# Design review: a nanobody against a DUF2249 domain-containing protein

Target, DUF2249 domain-containing protein from Rhizobium: MTVVEDHILKLDVREIPRVERHPRIFGMLNSLLPDYQLILTVDHDPVPLYYHLEMHYDGMFGWEYLSRGPEIWEVRIRRKKHEGCNCNCGGGH

Starting binder, a nanobody numbered sequentially from its first residue: QVQLVESGGGLVQPGGSLRLSCAASGSISDINVRGWYRQAPGKQRELVAHIFSNGNTKYADSVKGRFTISRDNAKNTVYLQMNSLKPEDTAVYYCNERRFTGEEFRLLRGPGEESWGQGTQVTVSS

Predicted complex (target, then binder):
Amino acid sequence: MTVVEDHILKLDVREIPRVERHPRIFGMLNSLLPDYQLILTVDHDPVPLYYHLEMHYDGMFGWEYLSRGPEIWEVRIRRKKHEGCNCNCGGGH
Amino acid sequence: QVQLVESGGGLVQPGGSLRLSCAASGSISDINVRGWYRQAPGKQRELVAHIFSNGNTKYADSVKGRFTISRDNAKNTVYLQMNSLKPEDTAVYYCNERRFTGEEFRLLRGPGEESWGQGTQVTVSS
């Protein structure tokens, strides 16, 4: 049994004016805690958002399509945990 | 209009190496992603590697550690170094560019504009 509602935020931007989508989406993404996710619903393939994340957030987010249109697109954007121990963890804790 | 020209394909034995090149001509865009896709007979085209305008790279799991994408901005050319080639790497390799205006990118509009090369055959056979 998995309880995931506390780790999932949802945003449907289809009814939001286009100029407001960027600040709304990034506002939610920047507030995600590690292991939390945003499920985004849009009316088009959100390729520019994917490229923003890959170019500017240095792998901080995972990306998974849940629905690939043609009319309704859904993507899961997961805030990754801090990466594991760096090299040369000299026995410390 | 942007044109992409691939070169460097050919026939190679398993374990061998090839270096593909993709030269672009046309308008310069500050926001672009260049990359390589491949299509084997009877299969769908699949991503091999991307290089973003800021230098970040992404690879398909099947080629990680064997293939390296790089770019030379002075020549407007992207390279794919393919090492440790396997028969399953046999395909037509296509280079691709997707580009955005600053407004498109900032406003998260549409897919941008996309250009494809004509493809270059890579055959890995013993």

Every structure and binding outcome here was computed from predicted interfaces; none has been measured.

## Trial 1: F100D

F100 sits in the binder's third binding loop, CDR3. The replacement swapped its large aromatic ring for a short, negatively charged side chain. The starting design had no placement on the target that the model could trust, so what F100 touched was unknown.

Predicted binding to the target after F100D was reduced, tentatively, and the starting design stayed the running best. The variant had no reliable placement either, so contacts cannot explain the drop. Losing a large nonpolar surface and gaining a charge may have contributed.

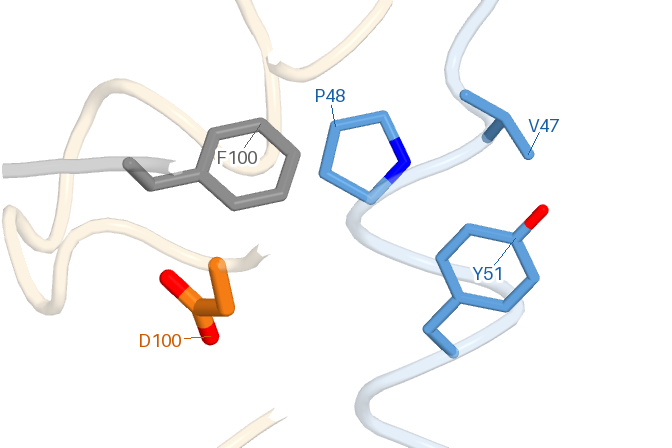
F100D in close-up, with the old side chain gray, the new one orange, and the target's V47, P48 and Y51 blue. The close-ups each come from a single predicted structure, whose polar contacts are dashed; the text goes by what most predictions agree on, which may be fewer bonds.

## Trial 2: L108V

L108 lies further along CDR3. Valine is also nonpolar but slightly smaller, making this a mild replacement on paper. The old residue's contacts were again unknown.

So, the L108V variant versus the running best: the variant was predicted to bind more weakly, and it was not carried forward. With no dependable pose before or after, the contacts offer no explanation. The shorter side chain may simply have filled less space.

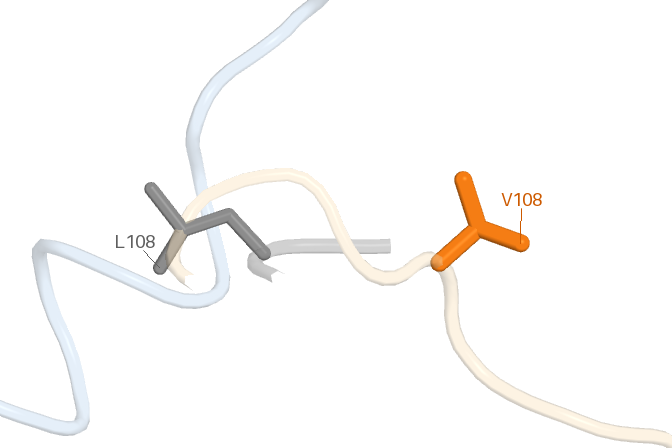
L108V in close-up, with the old binder laid onto the new pose and no target residue close enough to be drawn.

## Trial 3: F105E

F105 is another CDR3 aromatic. F105E replaced it with a flexible, negatively charged side chain, still without a trustworthy view of what the phenylalanine had touched.

With F105E, predicted binding weakened, and the starting design remained the running best. No contacts could be assigned to E105. As with F100D, an aromatic ring had given way to a charge, which is a plausible but unproven reason for the loss.

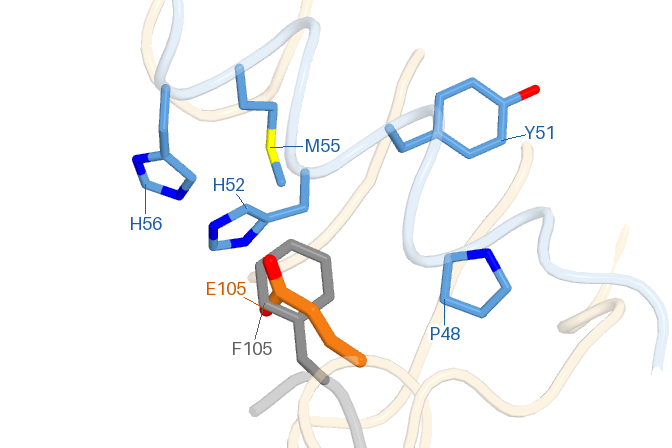
F105E in close-up, with the target's P48, Y51, H52, M55 and H56.

## Trial 4: F52L/L107E/R109Y

This trial joined three replacements. F52L, in the second binding loop (CDR2), trimmed an aromatic to a smaller nonpolar residue. In CDR3, L107E introduced a negative charge, and R109Y exchanged a positive charge for an aromatic ring with a hydroxyl. None of the old residues had assignable contacts.

The F52L/L107E/R109Y binder was evaluated as binding more strongly than the running best, by a clear margin, and it became the new running best. It also had a pose worth reading. L52 lay against the target's Y51, E54 and M55, Y109 rested on R18, and E107 made slight contact with R18, V19 and R21. A negative residue near two arginines is a sensible pairing, but the trial cannot say which replacement mattered most.

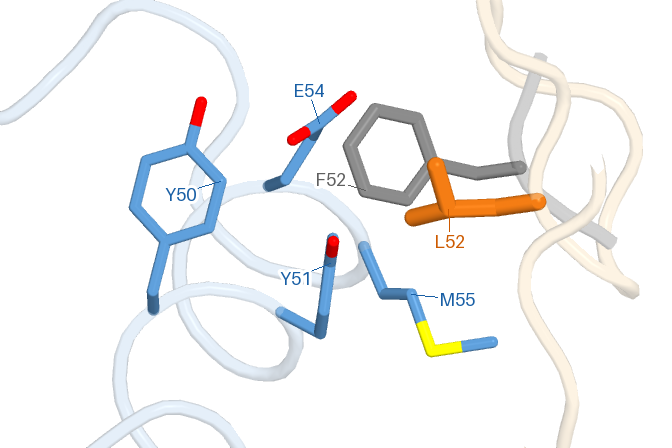
F52L in close-up, with the target's Y50, Y51, E54 and M55.

## Trial 5: S53I/F100D/Y109F

S53, next to L52 in CDR2, only grazed the target's M55. F100 packed against V47, P48 and Y51, and Y109 against R18. The replacements made S53 larger and nonpolar, put a charge at 100 again, and removed only the hydroxyl from Y109.

Predicted binding to the target after S53I/F100D/Y109F was greatly reduced, and the trial 4 design was kept. The confident pose was lost, so none of the new residues could be given contacts. Placing D100 where an aromatic had met a largely nonpolar patch is one likely problem, though the three effects cannot be separated.

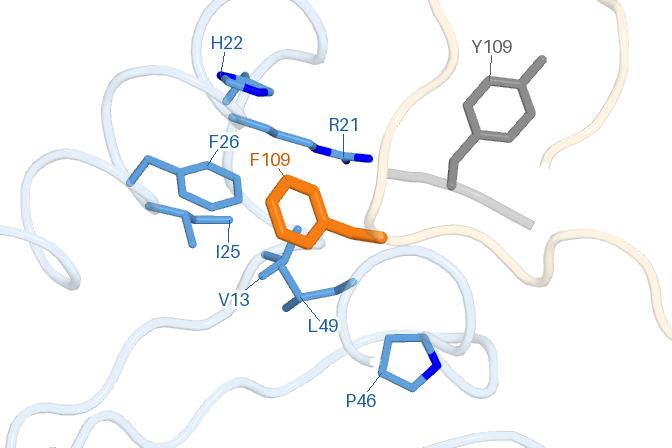
Y109F in close-up, with the target's V13, R21, H22, I25, F26, P46 and L49.

## Trial 6: S53F/G110Y

S53 still made only a marginal contact with M55. G110, in CDR3, has no side chain beyond hydrogen, and its backbone hydrogen-bonded to the target's H44. Both replacements installed aromatic rings.

So, the S53F/G110Y variant versus the running best: the variant was predicted to bind more tightly, clearly so, and both changes were carried forward. F53 now packed on M55. Y110 hydrogen-bonded to R18 and packed on H44. Elsewhere, the binder's H50 gained packing on E54, while L108 gained a backbone hydrogen bond with L49 but lost its packing on P48. Y109 exchanged packing on R18 for a hydrogen bond to R21. The added aromatic surface probably helped, but its two sources were not tested apart.

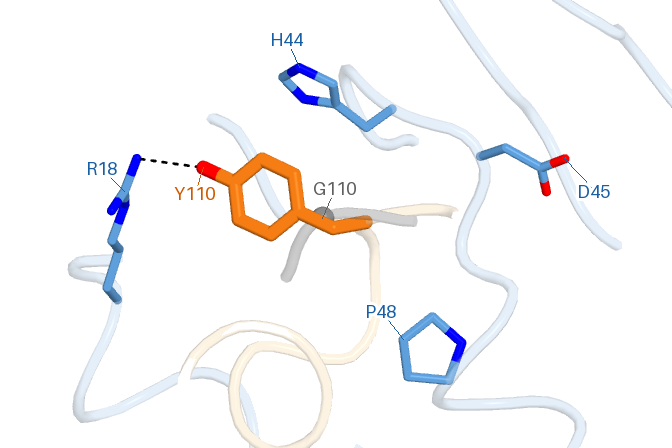
G110Y in close-up, with the target's R18, H44, D45 and P48.

## Trial 7: L52N/F105L

L52 packed on the target's Y51, E54 and M55. F105 covered P48, Y51, H52 and M55, and its backbone hydrogen-bonded to H52. L52N made the first position polar; F105L kept the second nonpolar but removed the ring.

With L52N/F105L, predicted binding weakened by a large margin, and the trial 6 design stayed in place. Neither new residue had a dependable contact. Both replacements cut into nonpolar packing around Y51 and M55, which probably hurt, but the blame cannot be divided.

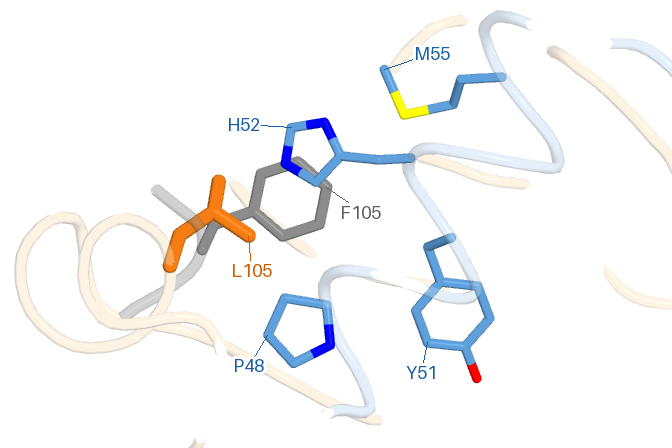
F105L in close-up, laid onto the earlier design's pose, with the target's P48, Y51, H52 and M55.

## Trial 8: F53V/Y110F

F53 packed on the target's M55. Y110 hydrogen-bonded to R18 and packed on H44. F53V replaced a ring with a small branched side chain, while Y110F kept the ring and removed the hydroxyl.

The F53V/Y110F binder was evaluated as binding far more weakly than the running best, so neither replacement was kept. The trusted pose disappeared. Less surface at 53 and a missing hydroxyl at 110 are both reasonable suspects, and the pair does not tell them apart.

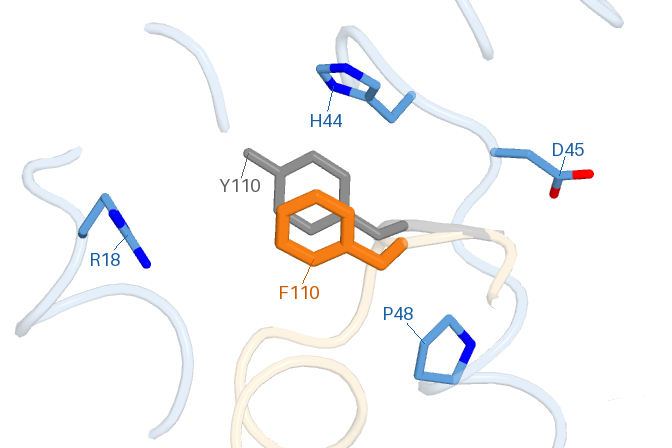
Y110F in close-up, with the target's R18, H44, D45 and P48.

## Trial 9: L108P/Y110G

L108 was by now well buried against the target's H22, F26, L49 and H52, with a backbone hydrogen bond to L49. Y110 still met R18 and H44. L108P brought in a rigid residue, and Y110G returned position 110 to glycine.

Predicted binding to the target after L108P/Y110G was reduced, plainly though not drastically, and the trial 6 design was retained. P108 kept packing on H22 and L49 but lost F26, H52 and the backbone bond. G110 formed a backbone hydrogen bond with D45 in place of the tyrosine's side-chain contacts. R98 of the binder also lost its packing on V47. The smaller contact surface fits the weaker result.

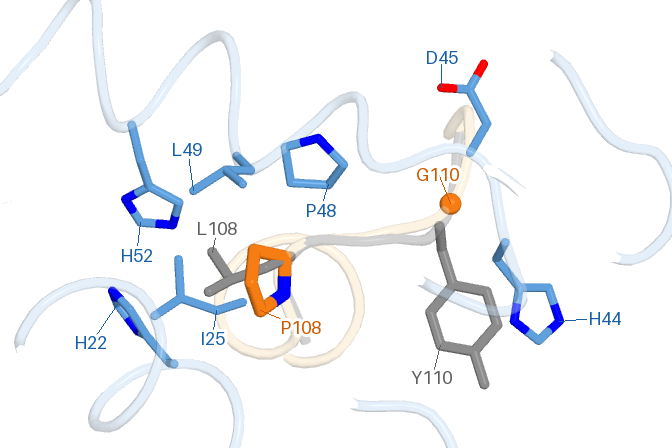
L108P/Y110G in close-up, with the target's H22, I25, H44, D45, P48, L49 and H52.

## Trial 10: F105W/R106N

F105 packed on the target's P48, Y51, H52 and M55, with a backbone hydrogen bond to H52. Its neighbor R106 barely reached H22. F105W enlarged the aromatic system, and R106N removed a positive charge.

So, the F105W/R106N variant versus the running best: the variant was predicted to bind more tightly, by a clear margin, and both replacements were carried forward. W105 kept all the packing and formed a hydrogen bond to H52, while N106 still made only slight contact with H22. Y109 lost its packing on P46, and Y110 lost its hydrogen bond to R18. Tryptophan's larger ring system suits this patch, although R106N may have contributed.

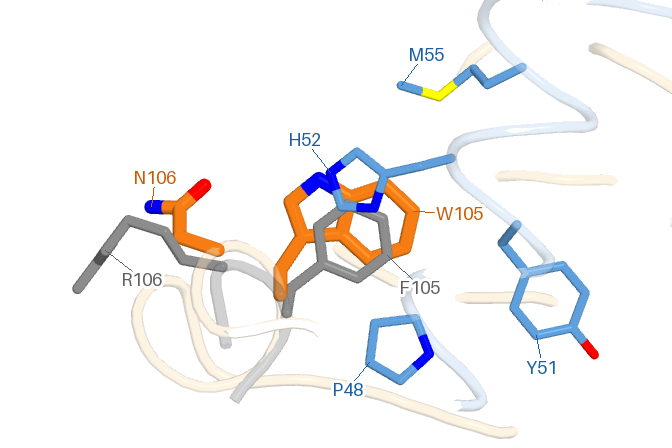
F105W/R106N in close-up, with the target's P48, Y51, H52 and M55.

## Trial 11: P111T

P111, near the end of CDR3, packed on the target's V47. This single replacement exchanged a rigid ring for a small side chain carrying a hydroxyl.

With P111T, predicted binding improved by a large margin, and the variant became the running best. T111 packed on H44 instead of V47. R98 left V47 and gained both packing and a hydrogen bond on Y51, and the backbone of N106 hydrogen-bonded to H22. The salt bridge between the binder's E107 and R18 was lost. Relief from proline's rigidity may have let the loop settle differently, but the contact changes alone do not fully account for so large a gain.

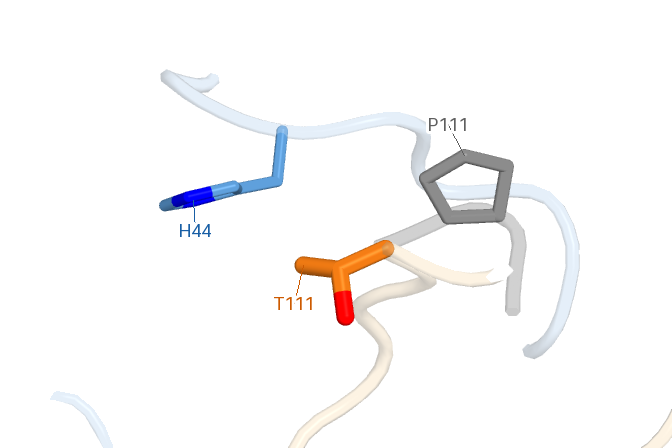
P111T in close-up, with the old binder laid onto the new pose and the target's H44 drawn.

## Trial 12: F100R

F100 packed on the target's V47, P48 and Y51. F100R replaced the ring with a long, positively charged side chain, testing the opposite charge from the earlier aspartate.

The F100R binder was evaluated as binding far more weakly than the running best, and the trial 11 design was kept. R100 had no contact that could be trusted. Since aspartate had also fared worse here, the likely problem is placing a charge in a mostly nonpolar patch, whatever its sign.

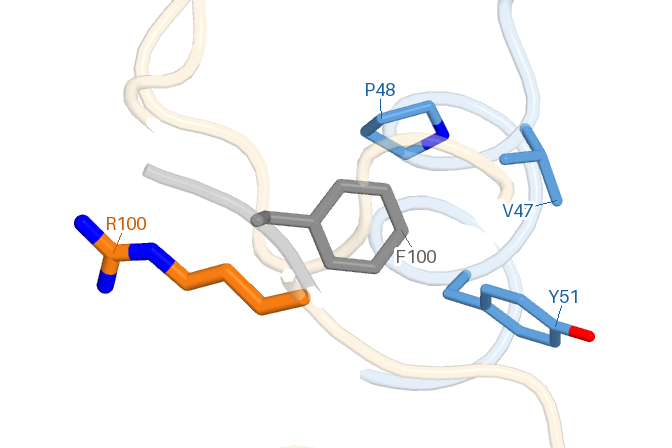
F100R in close-up, with the target's V47, P48 and Y51.

## Trial 13: N56R/L108T/T111S

N56, in CDR2, lightly touched the target's E54 and M55. L108 packed on H22, F26, P48, L49 and H52, and T111 on H44. The replacements added a positive charge at 56, made 108 polar, and removed one methyl group at 111.

Predicted binding to the target after N56R/L108T/T111S was greatly reduced, and nothing was carried forward. The confident pose was gone. Loss of leucine's nonpolar bulk is a likely contributor, but this trial cannot isolate it.

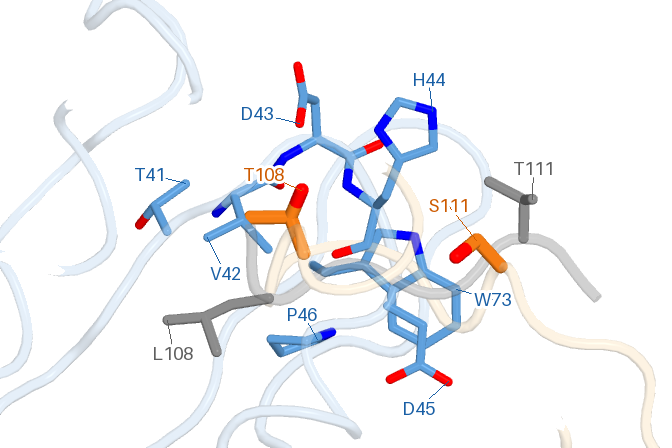
L108T/T111S in close-up, laid onto the earlier design's pose, with the target's T41, V42, D43, H44, D45, P46 and W73.

## Trial 14: Y110H

In the running best, Y110 packed on the target's V47 and P48 and shared a backbone hydrogen bond with D45. Y110H put a smaller, more polar ring in its place.

So, the Y110H variant versus the running best: the variant was predicted to bind much more weakly, and Y110 was retained. H110 only skimmed D45, V47 and P48. R98 returned to V47, giving up its contacts with Y51, and N106 lost its backbone bond to H22. Histidine probably covers this nonpolar patch less well than tyrosine.

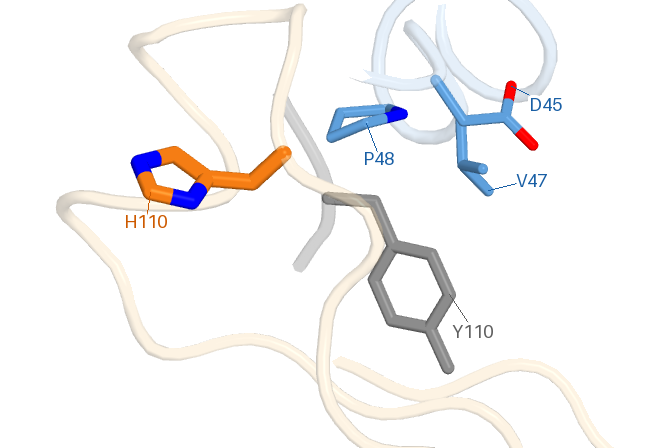
Y110H in close-up, with the target's D45, V47 and P48.

## Trial 15: L52Y/Y109F

L52 packed on the target's Y51, E54 and M55, and Y109 on R18 and H44. L52Y added a bulky ring with a hydroxyl; Y109F removed a hydroxyl.

With L52Y/Y109F, predicted binding weakened by a large margin, leaving the running best unchanged. Y52 touched the same residues as leucine had. F109 moved to a nonpolar group: V13, I25, V42, P46 and L49. E107 regained its salt bridge with R18, and L108 its backbone bond with L49, but H50 lost its contacts with E54 and K58 its hydrogen bond to Y50. Those losses may matter, yet the contacts do not clearly explain the size of the drop.

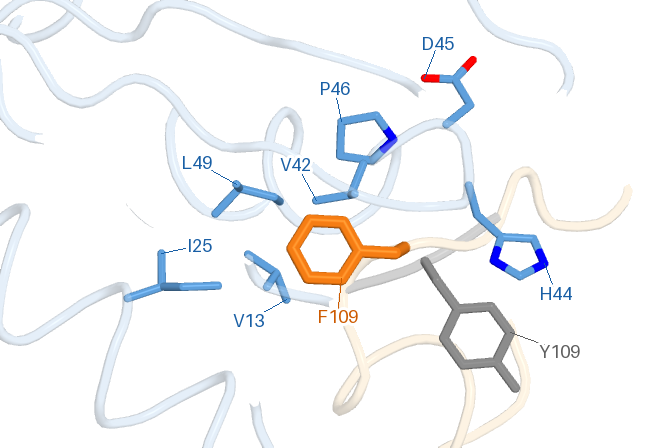
Y109F in close-up, with the target's V13, I25, V42, H44, D45, P46 and L49.

## Trial 16: L52F/Y109F

The same two positions changed again, from the same starting contacts. This time position 52 received a ring without a hydroxyl.

The L52F/Y109F binder was evaluated as binding far more weakly than the running best, and it was set aside. F52 kept leucine's contacts, and F109 again packed among nonpolar residues, including V13, I25 and L49. N56 gained a hydrogen bond to the backbone of M55, and K58 a salt bridge with D58. H50 lost its packing on E54, K58 its bond to Y50, and N106 its backbone bond to H22. New contacts did not bring a better prediction, and the reason remains unclear.

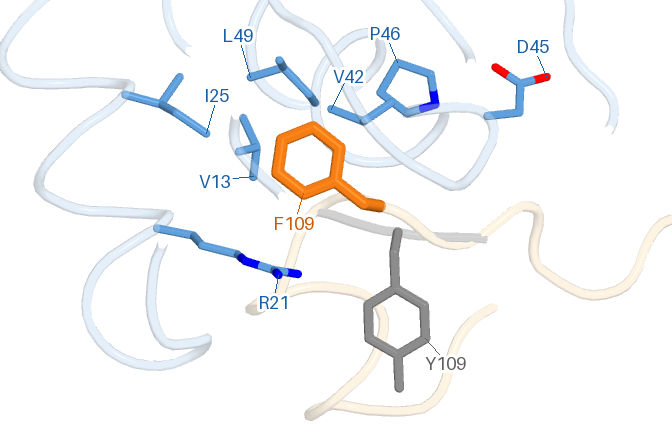
Y109F in close-up, from the variant with L52F, with the target's V13, R21, I25, V42, D45, P46 and L49.

## Trial 17: E104A/L108H/Y110N

E104, in CDR3, barely met the target's P48. L108 remained packed on H22, F26, P48, L49 and H52, and Y110 on V47 and P48 with its backbone bond to D45. E104A removed a charge, while L108H and Y110N made two packed positions more polar.

Predicted binding to the target after E104A/L108H/Y110N was greatly reduced, and the running best stood. A104 touched P48 as lightly as before. H108 hydrogen-bonded to H22 but lost F26 and P48, and N110 made only slight contacts. R98 again left Y51 for V47. Polar groups probably replaced nonpolar packing poorly, though the three changes were not separated.

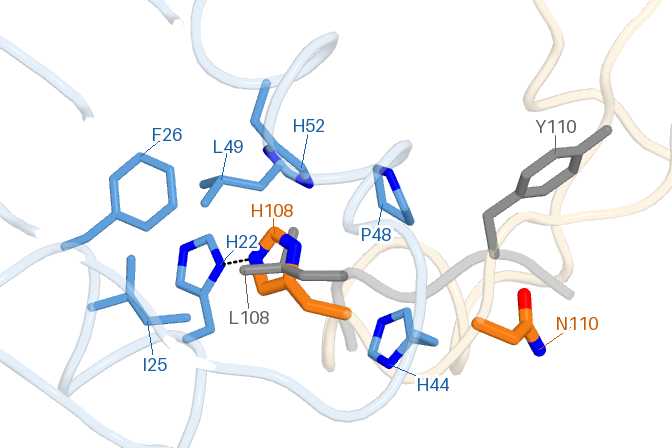
L108H/Y110N in close-up, with the target's H22, I25, F26, H44, P48, L49 and H52.

## The overall best design

The best design overall was the one from trial 11, predicted to bind far better than the starting binder: QVQLVESGGGLVQPGGSLRLSCAASGSISDINVRGWYRQAPGKQRELVAHILFNGNTKYADSVKGRFTISRDNAKNTVYLQMNSLKPEDTAVYYCNERRFTGEEWNELYYTGEESWGQGTQVTVSS

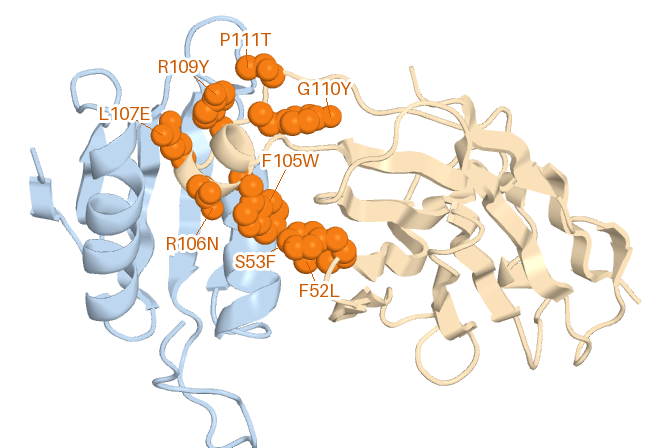
The whole complex, with the target pale blue, the binder pale orange, and the side chains that differ from the start shown as orange spheres.

## What this target wants from a binder

The predictions favor a CDR3 that lays nonpolar and aromatic side chains over the target's V47, P48, Y51, H52 and M55. At 100, keep phenylalanine: both charges tested there fared worse, aspartate and arginine each doing so alone. At 105, favor a large aromatic, preferably tryptophan; glutamate alone was worse, while the evidence on leucine and tryptophan comes from joined replacements.

At 108, keep leucine, which reaches H22, F26 and L49. Valine alone was worse, and proline, threonine and histidine all appeared in weaker combinations. At 110, favor tyrosine. Histidine alone was much worse, and phenylalanine, glycine and asparagine did poorly in company. At 111, threonine was strongly favored over proline; serine remains unresolved.

In CDR2, the predictions favor leucine at 52 and phenylalanine at 53, against Y51 and M55, with H50 and K58 placed to meet E54 and Y50. Support for 52 and 53 comes only from combinations. Tyrosine at 109 is also the cautious choice, since every variant with phenylalanine there did much worse, though never alone.

Above all, avoid putting charge or small polar groups where the binder packs on nonpolar surface, and do not assume that more contacts mean better predicted binding.